# Reading side-chain swaps in a minibinder for a plant PPC domain

The surface this binder covers is mostly β-strand, edged by loops, with hydrophobic side chains lying among serines and threonines. It belongs to the PPC domain of AT-hook motif nuclear-localized protein 25 from Arabidopsis thaliana.

Target sequence: PNVLRSHVLEVTSGSDISEAVSTYATRRGCGVCIISGTGAVTNVTIRQPAAPAGGGVITLHGRFDILSLTGTALPPPAPPGAGGLTVYLAGGQGQVVGGNVAGSLIASGPVVLMAASFANAVYDRLPIEEEETPPPRTTGVQQQQPE

The binder has 72 residues and lays two helices across those strands.

Starting design: GATEEEEKLFEEIMDLIKKTAEEFAKKVLDHVKSSPGGTDEQLEKAKFEIGEMKKEFLKIYDFLTSKFEANN

Predicted complex (target, then binder):
């Protein structure tokens, strides 16, 4: 039974937002819909929607405040091309620039996302710390801990 | 059917989408108007971008509606 849930997700500075959201959806086994994002990003690669025949992919240099961040992330298995994020950014001189995320989208400072999924409501910080998995330095033996 | 709690949450999420879309429109216009040298061309481009953003909000609205209906 898929239960609709709301989430507040924080993406840590330096993390790729698209990768973090996809990892979250995969680990939770649920689709995640991003409704809003607040914060700033850098190293932004987008596909412009008006590009002729196969779309222009551009990389935006510098740091940009987020005006909108929306989209979906689907857990595997998902059709190729299913899901994806769209971002609109505040540029200099009153400019607005945006498109479909086609590459990196790096949090520059914490980015807070408002999201919905078909899972229990949870607050998580992204990327998820290794605390949910066995420590890499404790080989084999730690997985067979005394009961 | 959906439980009372699920219906309430669904309505809250739909309201959030609507409010977020309205806030995006305001943020875009404020950003453009705050810039020196704002022109009629820049304002028309901003209105176009608001229209494109509205389409994105409709996509997520439709997506969530579809998921809610499929489970109820």
């Amino acid at each position: 039974p898929n239960v609709l849930r709301s989430h507040v997700l924080e993406v840590t500075s330096g993390s790729d937002i698209s990768e973090a959201v996809s990892t979250y959806a995969t680990r939770r086994g649920c689709g995640v819909c991003i409704i809003s994002g607040t914060g700033a990003v850098t190293n932004v690669t987008i596909r412009q929607p008006a590009a002729p025949a196969g779309g222009g992919v551009i990389t935006l240099h510098g740091r940009f405040d987020i005006l909108s961040l929306t989209g979906t992330a689907l857990p595997p298995p998902a059709p190729p091309g299913a899901g994806g994020l769209t971002v609109y950014l505040a540029g200099g001189q009153g400019q607005v620039v945006g498109g479909n995320v086609a590459g990196s989208l790096i949090a520059s400072g914490p980015v807070v996302l408002m999201a919905a999924s078909f899972a229990n409501a949870v607050y998580d910080r992204l990327p998820i710390e290794e605390e949910e998995t066995p420590p890499p330095r404790t080989t084999g033996v730690q997985q067979q801990q005394p009961e | 059917g959906a439980t009372e709690e699920e219906e309430k949450l669904f309505e809250e999420i739909m309201d959030l989408i609507k409010k977020t879309a309205e806030e995006f429109a305001k943020k875009v216009l404020d950003h453009v108007k705050s810039s020196p040298g704002g022109t009629d061309e820049q304002l028309e481009k901003a209105k176009f971008e608001i229209g494109e953003m509205k389409k994105e909000f409709l996509k997520i609205y439709d997506f969530l509606t579809s998921k809610f209906e499929a489970n109820n």

Every structure and binding effect here is inferred by computation rather than measured.

## 1. E56D

Q: What happens to binding when the binder carries E56D?

A: Predicted binding stays level. The shorter acid on helix 2 still touches target Thr86 and adds a hydrogen bond to target Tyr88, while binder Ile60 and Phe63 lose some packing. The starting design remains the best so far.

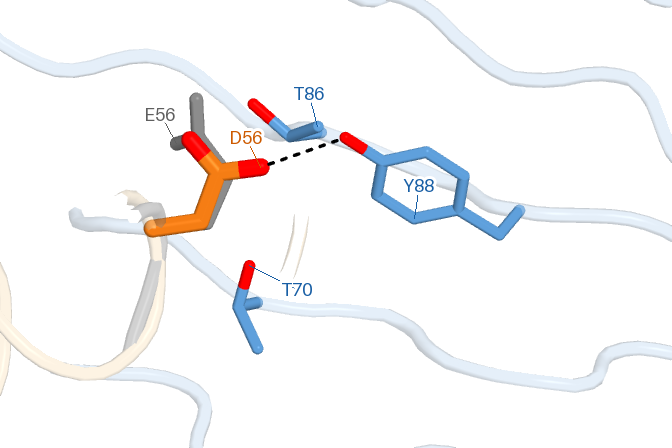
E56D near target Thr86 and Tyr88, with the old side chain gray, the new one orange and target residues blue. The close-ups each come from a single predicted structure, whose polar contacts are dashed; some don't hold up in repeat predictions, and the text doesn't count them.

## 2. L9E/V28M/K67I

Q: Is L9E/V28M/K67I bad news for binding?

A: No, predicted binding rises slightly. On helix 1, Glu9 gives up leucine's contact with target Leu4, stays against Arg5 and hydrogen-bonds to Ser6. The longer Met28 reaches target Leu67 as well as Val96. On helix 2, Ile67 meets target Phe118, as lysine did. No swap can be credited alone, and all three carry forward.

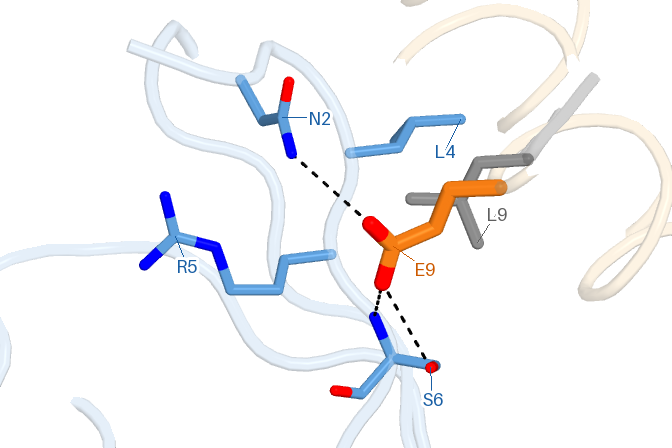
L9E beside target Leu4, Arg5 and Ser6.

## 3. E9Y/K27L/F63V

Q: Does E9Y/K27L/F63V hold the target more firmly than the best design so far?

A: No, far less firmly, by prediction. Tyr9 finds target Val3 and Arg5 but loses the bonds to Ser6. Leu27, on helix 1, cannot repeat lysine's hydrogen bond to the target Leu67 backbone. Val63, on helix 2, scarcely reaches target Phe118, where phenylalanine had packed. Any of these losses may contribute.

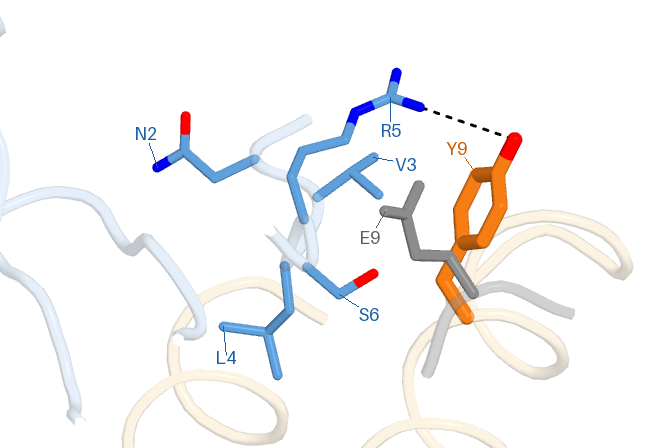
E9Y beside target Val3, Arg5 and Ser6.

## 4. T20N/H31L/Q42L

Q: Does T20N/H31L/Q42L push affinity up or down?

A: Neither, in the model. On helix 1, Asn20 adds a hydrogen bond to the target Ile35 backbone, while Leu31 trades histidine's bonds to target Gly91 and Gln95 for packing against Leu67. On helix 2, Leu42 drops the bond to target Gln93. These effects may cancel or simply be small, and the mutant is set aside.

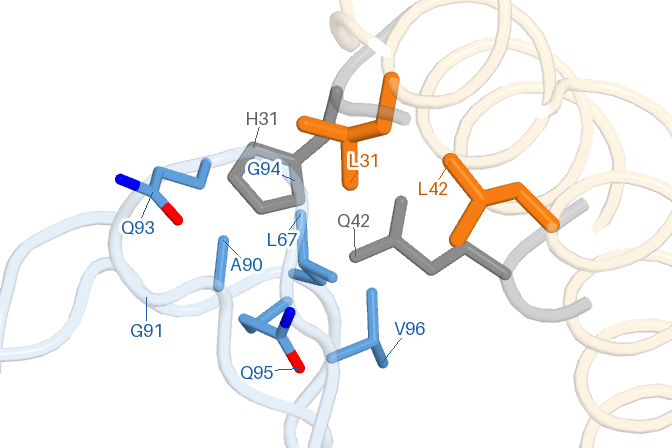
H31L and Q42L with target Leu67, Gly91, Gln93 and Gln95.

## 5. I17W/K27L/F57N

Q: How does binding respond to I17W/K27L/F57N?

A: It is predicted to deteriorate. On helix 1, Trp17 spreads from target Ile35 onto Cys33, Ile34 and Thr70. On helix 2, Asn57 replaces aromatic packing against target Thr70 with a hydrogen bond. Leu27 again loses its backbone bond. Extra bulk and polarity may disturb a largely hydrophobic patch, despite the added contacts.

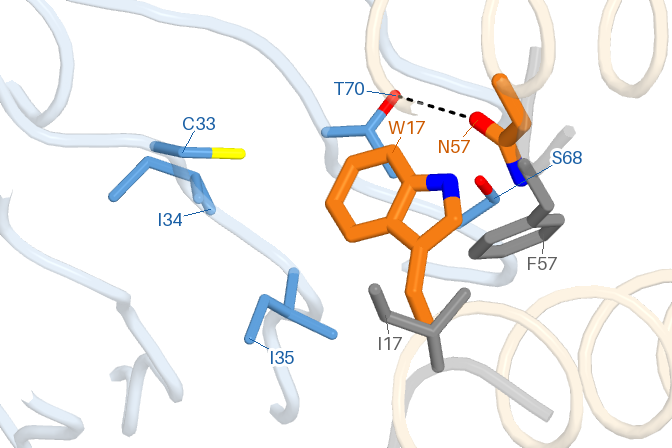
I17W and F57N near target Cys33, Ile35 and Thr70.

## 6. L16V/T20V/M53H

Q: Does L16V/T20V/M53H spell trouble for binding?

A: Yes, modelled binding suffers. On helix 1, the shorter Val16 withdraws from target Ile35 and Met114, and Val20 keeps target Ser36 but loses Ile35. On helix 2, His53 stays on target Tyr88 and bonds to Ser68, but leaves Thr70. Thinner hydrophobic packing is a plausible cause.

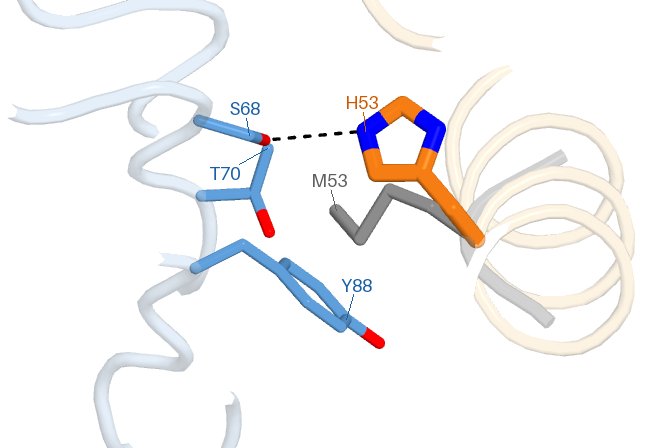
M53H among target Ser68, Thr70 and Tyr88.

## 7. M28W

Q: Is the target bound more firmly with M28W?

A: No, the prediction is less firmly. Tryptophan keeps target Val96 but loses Leu67, and binder Phe24 and Glu49 come off target Tyr88. The site seems to suit a flexible chain better than a broad, rigid ring.

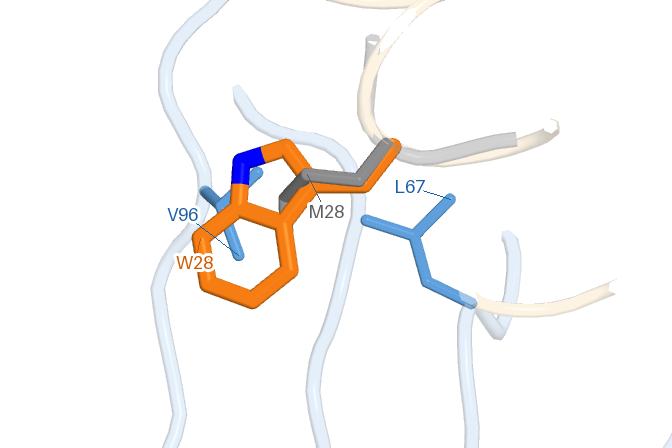
M28W beside target Leu67 and Val96.

## 8. E6S/I17K/N71V

Q: Which way does E6S/I17K/N71V move affinity?

A: Sharply down, as computed. Binder position 6 only grazes the target either way, and position 71 keeps its contact with target Val3. Lys17, however, largely loses isoleucine's hold on target Ile35. A charge at this hydrophobic spot is the likeliest culprit, though it is not tested alone.

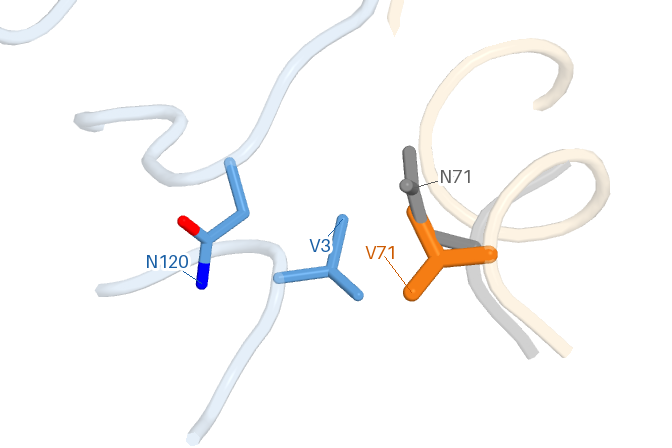
N71V near target Val3 and Asn120, with the old binder laid onto the new pose.

## 9. E49A

Q: What happens to binding with E49A?

A: It is predicted to improve. Alanine, on helix 2, gives up glutamate's hydrogen bond to target Tyr88 but still rests against that residue, which binder Met28 now reaches too. Stripping water from a carboxylate may have cost more than the bond repaid. This becomes the best design so far.

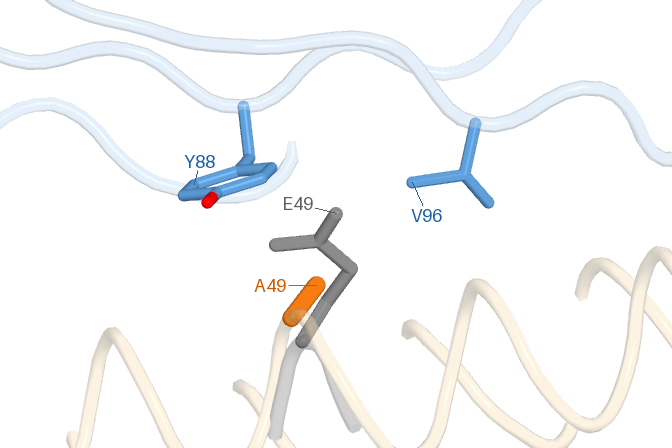
E49A beside target Tyr88 and Val96.

## 10. E9Q

Q: Is E9Q bad news for binding?

A: No, the predicted effect is neutral. Gln9 keeps the hydrogen bond to the target Ser6 backbone, losing the one to its side chain and the packing against Arg5. The negative charge here therefore appears dispensable, though Glu9 stays.

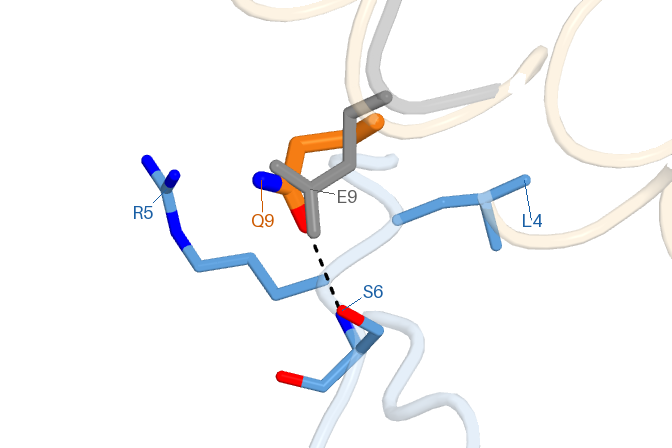
E9Q beside target Arg5 and Ser6.

## 11. S35L

Q: Does S35L give a firmer hold on the target?

A: No, the modelled hold is about as firm. In the binder's connecting loop, serine touched target Gln93 and bonded to the Gly94 backbone, whereas leucine simply leans on Gly94. That bond seems replaceable, but the swap is not kept.

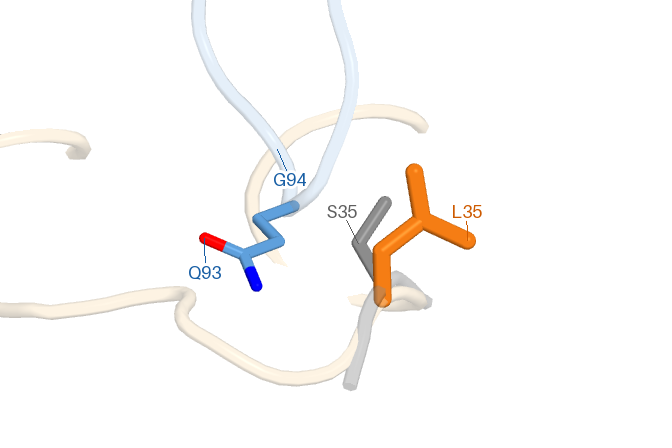
S35L near target Gln93 and Gly94.

## 12. H31L

Q: Does H31L alone raise or lower affinity?

A: Computed affinity hardly moves. Leu31 abandons target Ala90, Gly94 and the backbone bonds to Gly91 and Gln95, settling against target Leu67. As in mutant 4, histidine's network looks more important than it seems to be. His31 stays in the best design so far.

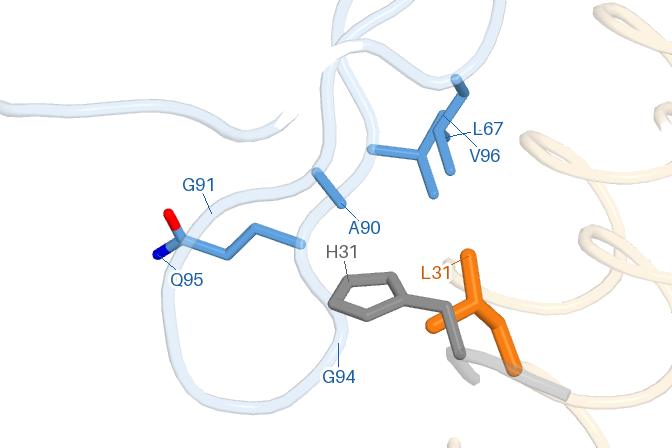
H31L with target Leu67, Ala90, Gly91 and Gln95.

## 13. M53L

Q: What becomes of binding with M53L?

A: It is expected to deteriorate. Methionine spans target Thr70 and Tyr88, while leucine touches only Ser68. Both side chains are hydrophobic, so this single swap suggests that reach and shape matter here.

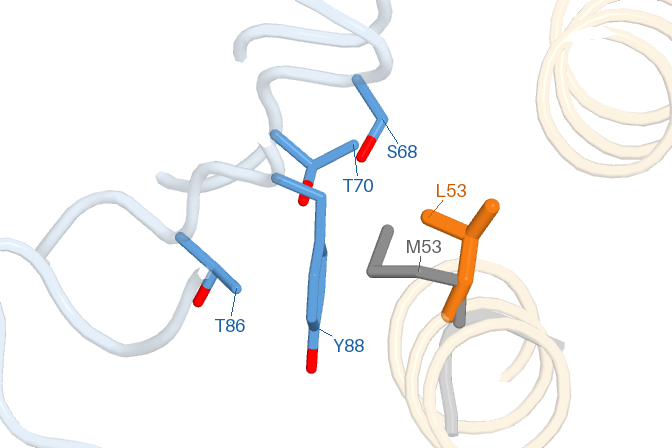
M53L among target Ser68, Thr70 and Tyr88.

## 14. H31Y/Q42T/N72Q

Q: Does H31Y/Q42T/N72Q hurt binding?

A: No, predicted binding is about the same. Tyr31 extends its packing to target Leu67, Gln95 and Val96, and shifts its backbone bonds to Gly92 and Gly94. Thr42 loses the bond to target Gln93 but touches Gln95, and binder position 72 still makes no lasting contact. Covering more of this edge brings no evident benefit, and nothing carries forward.

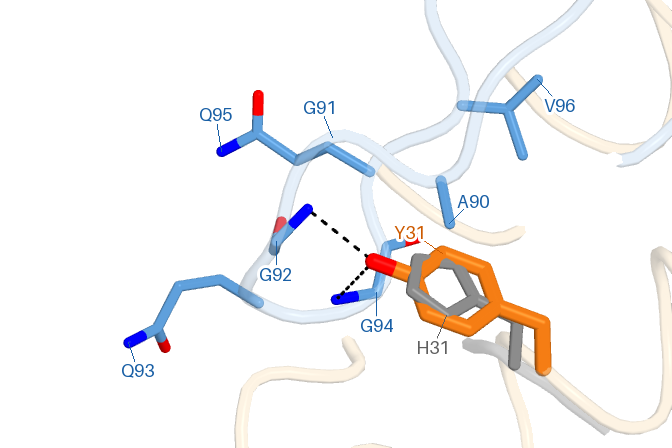
H31Y near target Ala90, Gly92, Gly94 and Val96.

## 15. P36Y/M53T/F63W

Q: Is the target held more firmly with P36Y/M53T/F63W?

A: No, far less firmly in the model. Tyr36, in the loop, gains a bond to target Gln93, and Trp63 reaches beyond target Phe118 to Leu74 and Tyr123. But the short Thr53 leaves target Thr70 and only brushes Tyr88, and binder Leu16 loses target Met114. Removing Met53 probably contributes, as in mutant 13, though the added rings may share the blame.

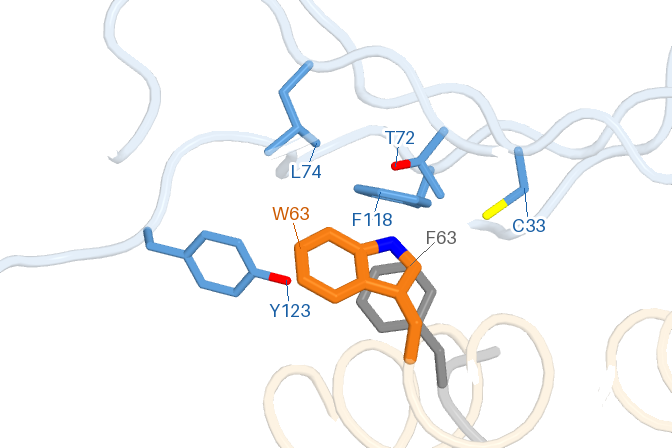
F63W with target Leu74, Phe118 and Tyr123.

## 16. F24E/K27Y/H31S

Q: Does F24E/K27Y/H31S push affinity up or down?

A: Slightly up, by prediction. All three sit on helix 1. Glu24 loses phenylalanine's contact with target Tyr88, keeps Leu67 and Ser68, and hydrogen-bonds to the latter. Tyr27 loses the bond to target Leu67, and Ser31 replaces histidine's network with a bond to the target Gly94 backbone. The hydroxyl of target Ser68 may welcome a polar partner, but no swap is isolated. All three are kept.

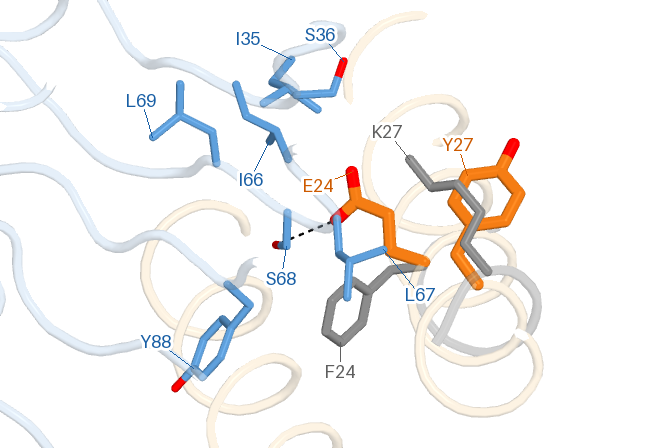
F24E and K27Y near target Leu67, Ser68 and Tyr88.

## The resulting design and what the target wants

Mutant 16 is the best overall. It carries L9E/F24E/K27Y/V28M/H31S/E49A/K67I and is predicted to bind far better than the start, with a confidently modelled interface.

Final sequence: GATEEEEKEFEEIMDLIKKTAEEEAKYMLDSVKSSPGGTDEQLEKAKFAIGEMKKEFLKIYDFLTSIFEANN

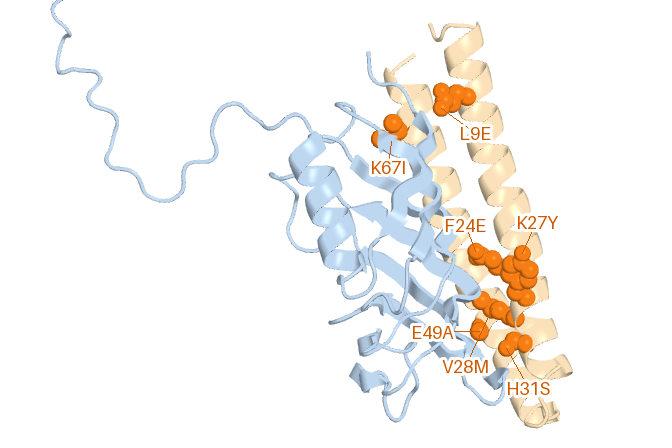
The final complex, with the target pale blue, the binder pale orange and side chains that differ from the start as orange spheres.

The predictions favor a hydrophobic core. Binder Phe10 and Ile13 cover target Leu4, binder Leu16, Ile17 and Ile60 cover target Ile35, binder Phe57 meets target Thr70, and binder Phe63 and Leu64 meet target Phe118. Mutants that alter positions 16, 17, 57 or 63 all fare worse, although each carries other swaps too.

The clearest evidence comes from single swaps around target Tyr88. These favor flexible methionines at binder positions 28 and 53, and a small, uncharged alanine at 49. Polar side chains fit at binder positions 9 and 24, where target serines offer hydrogen bonds, while positions 31, 35 and 42 tolerate varied chemistry.

The predictions argue against tryptophan at binder position 28 and against replacing Met53. More tentatively, they disfavor charge or bulk at 17, a shorter chain at 16, a polar one at 57, and either shrinking or enlarging Phe63.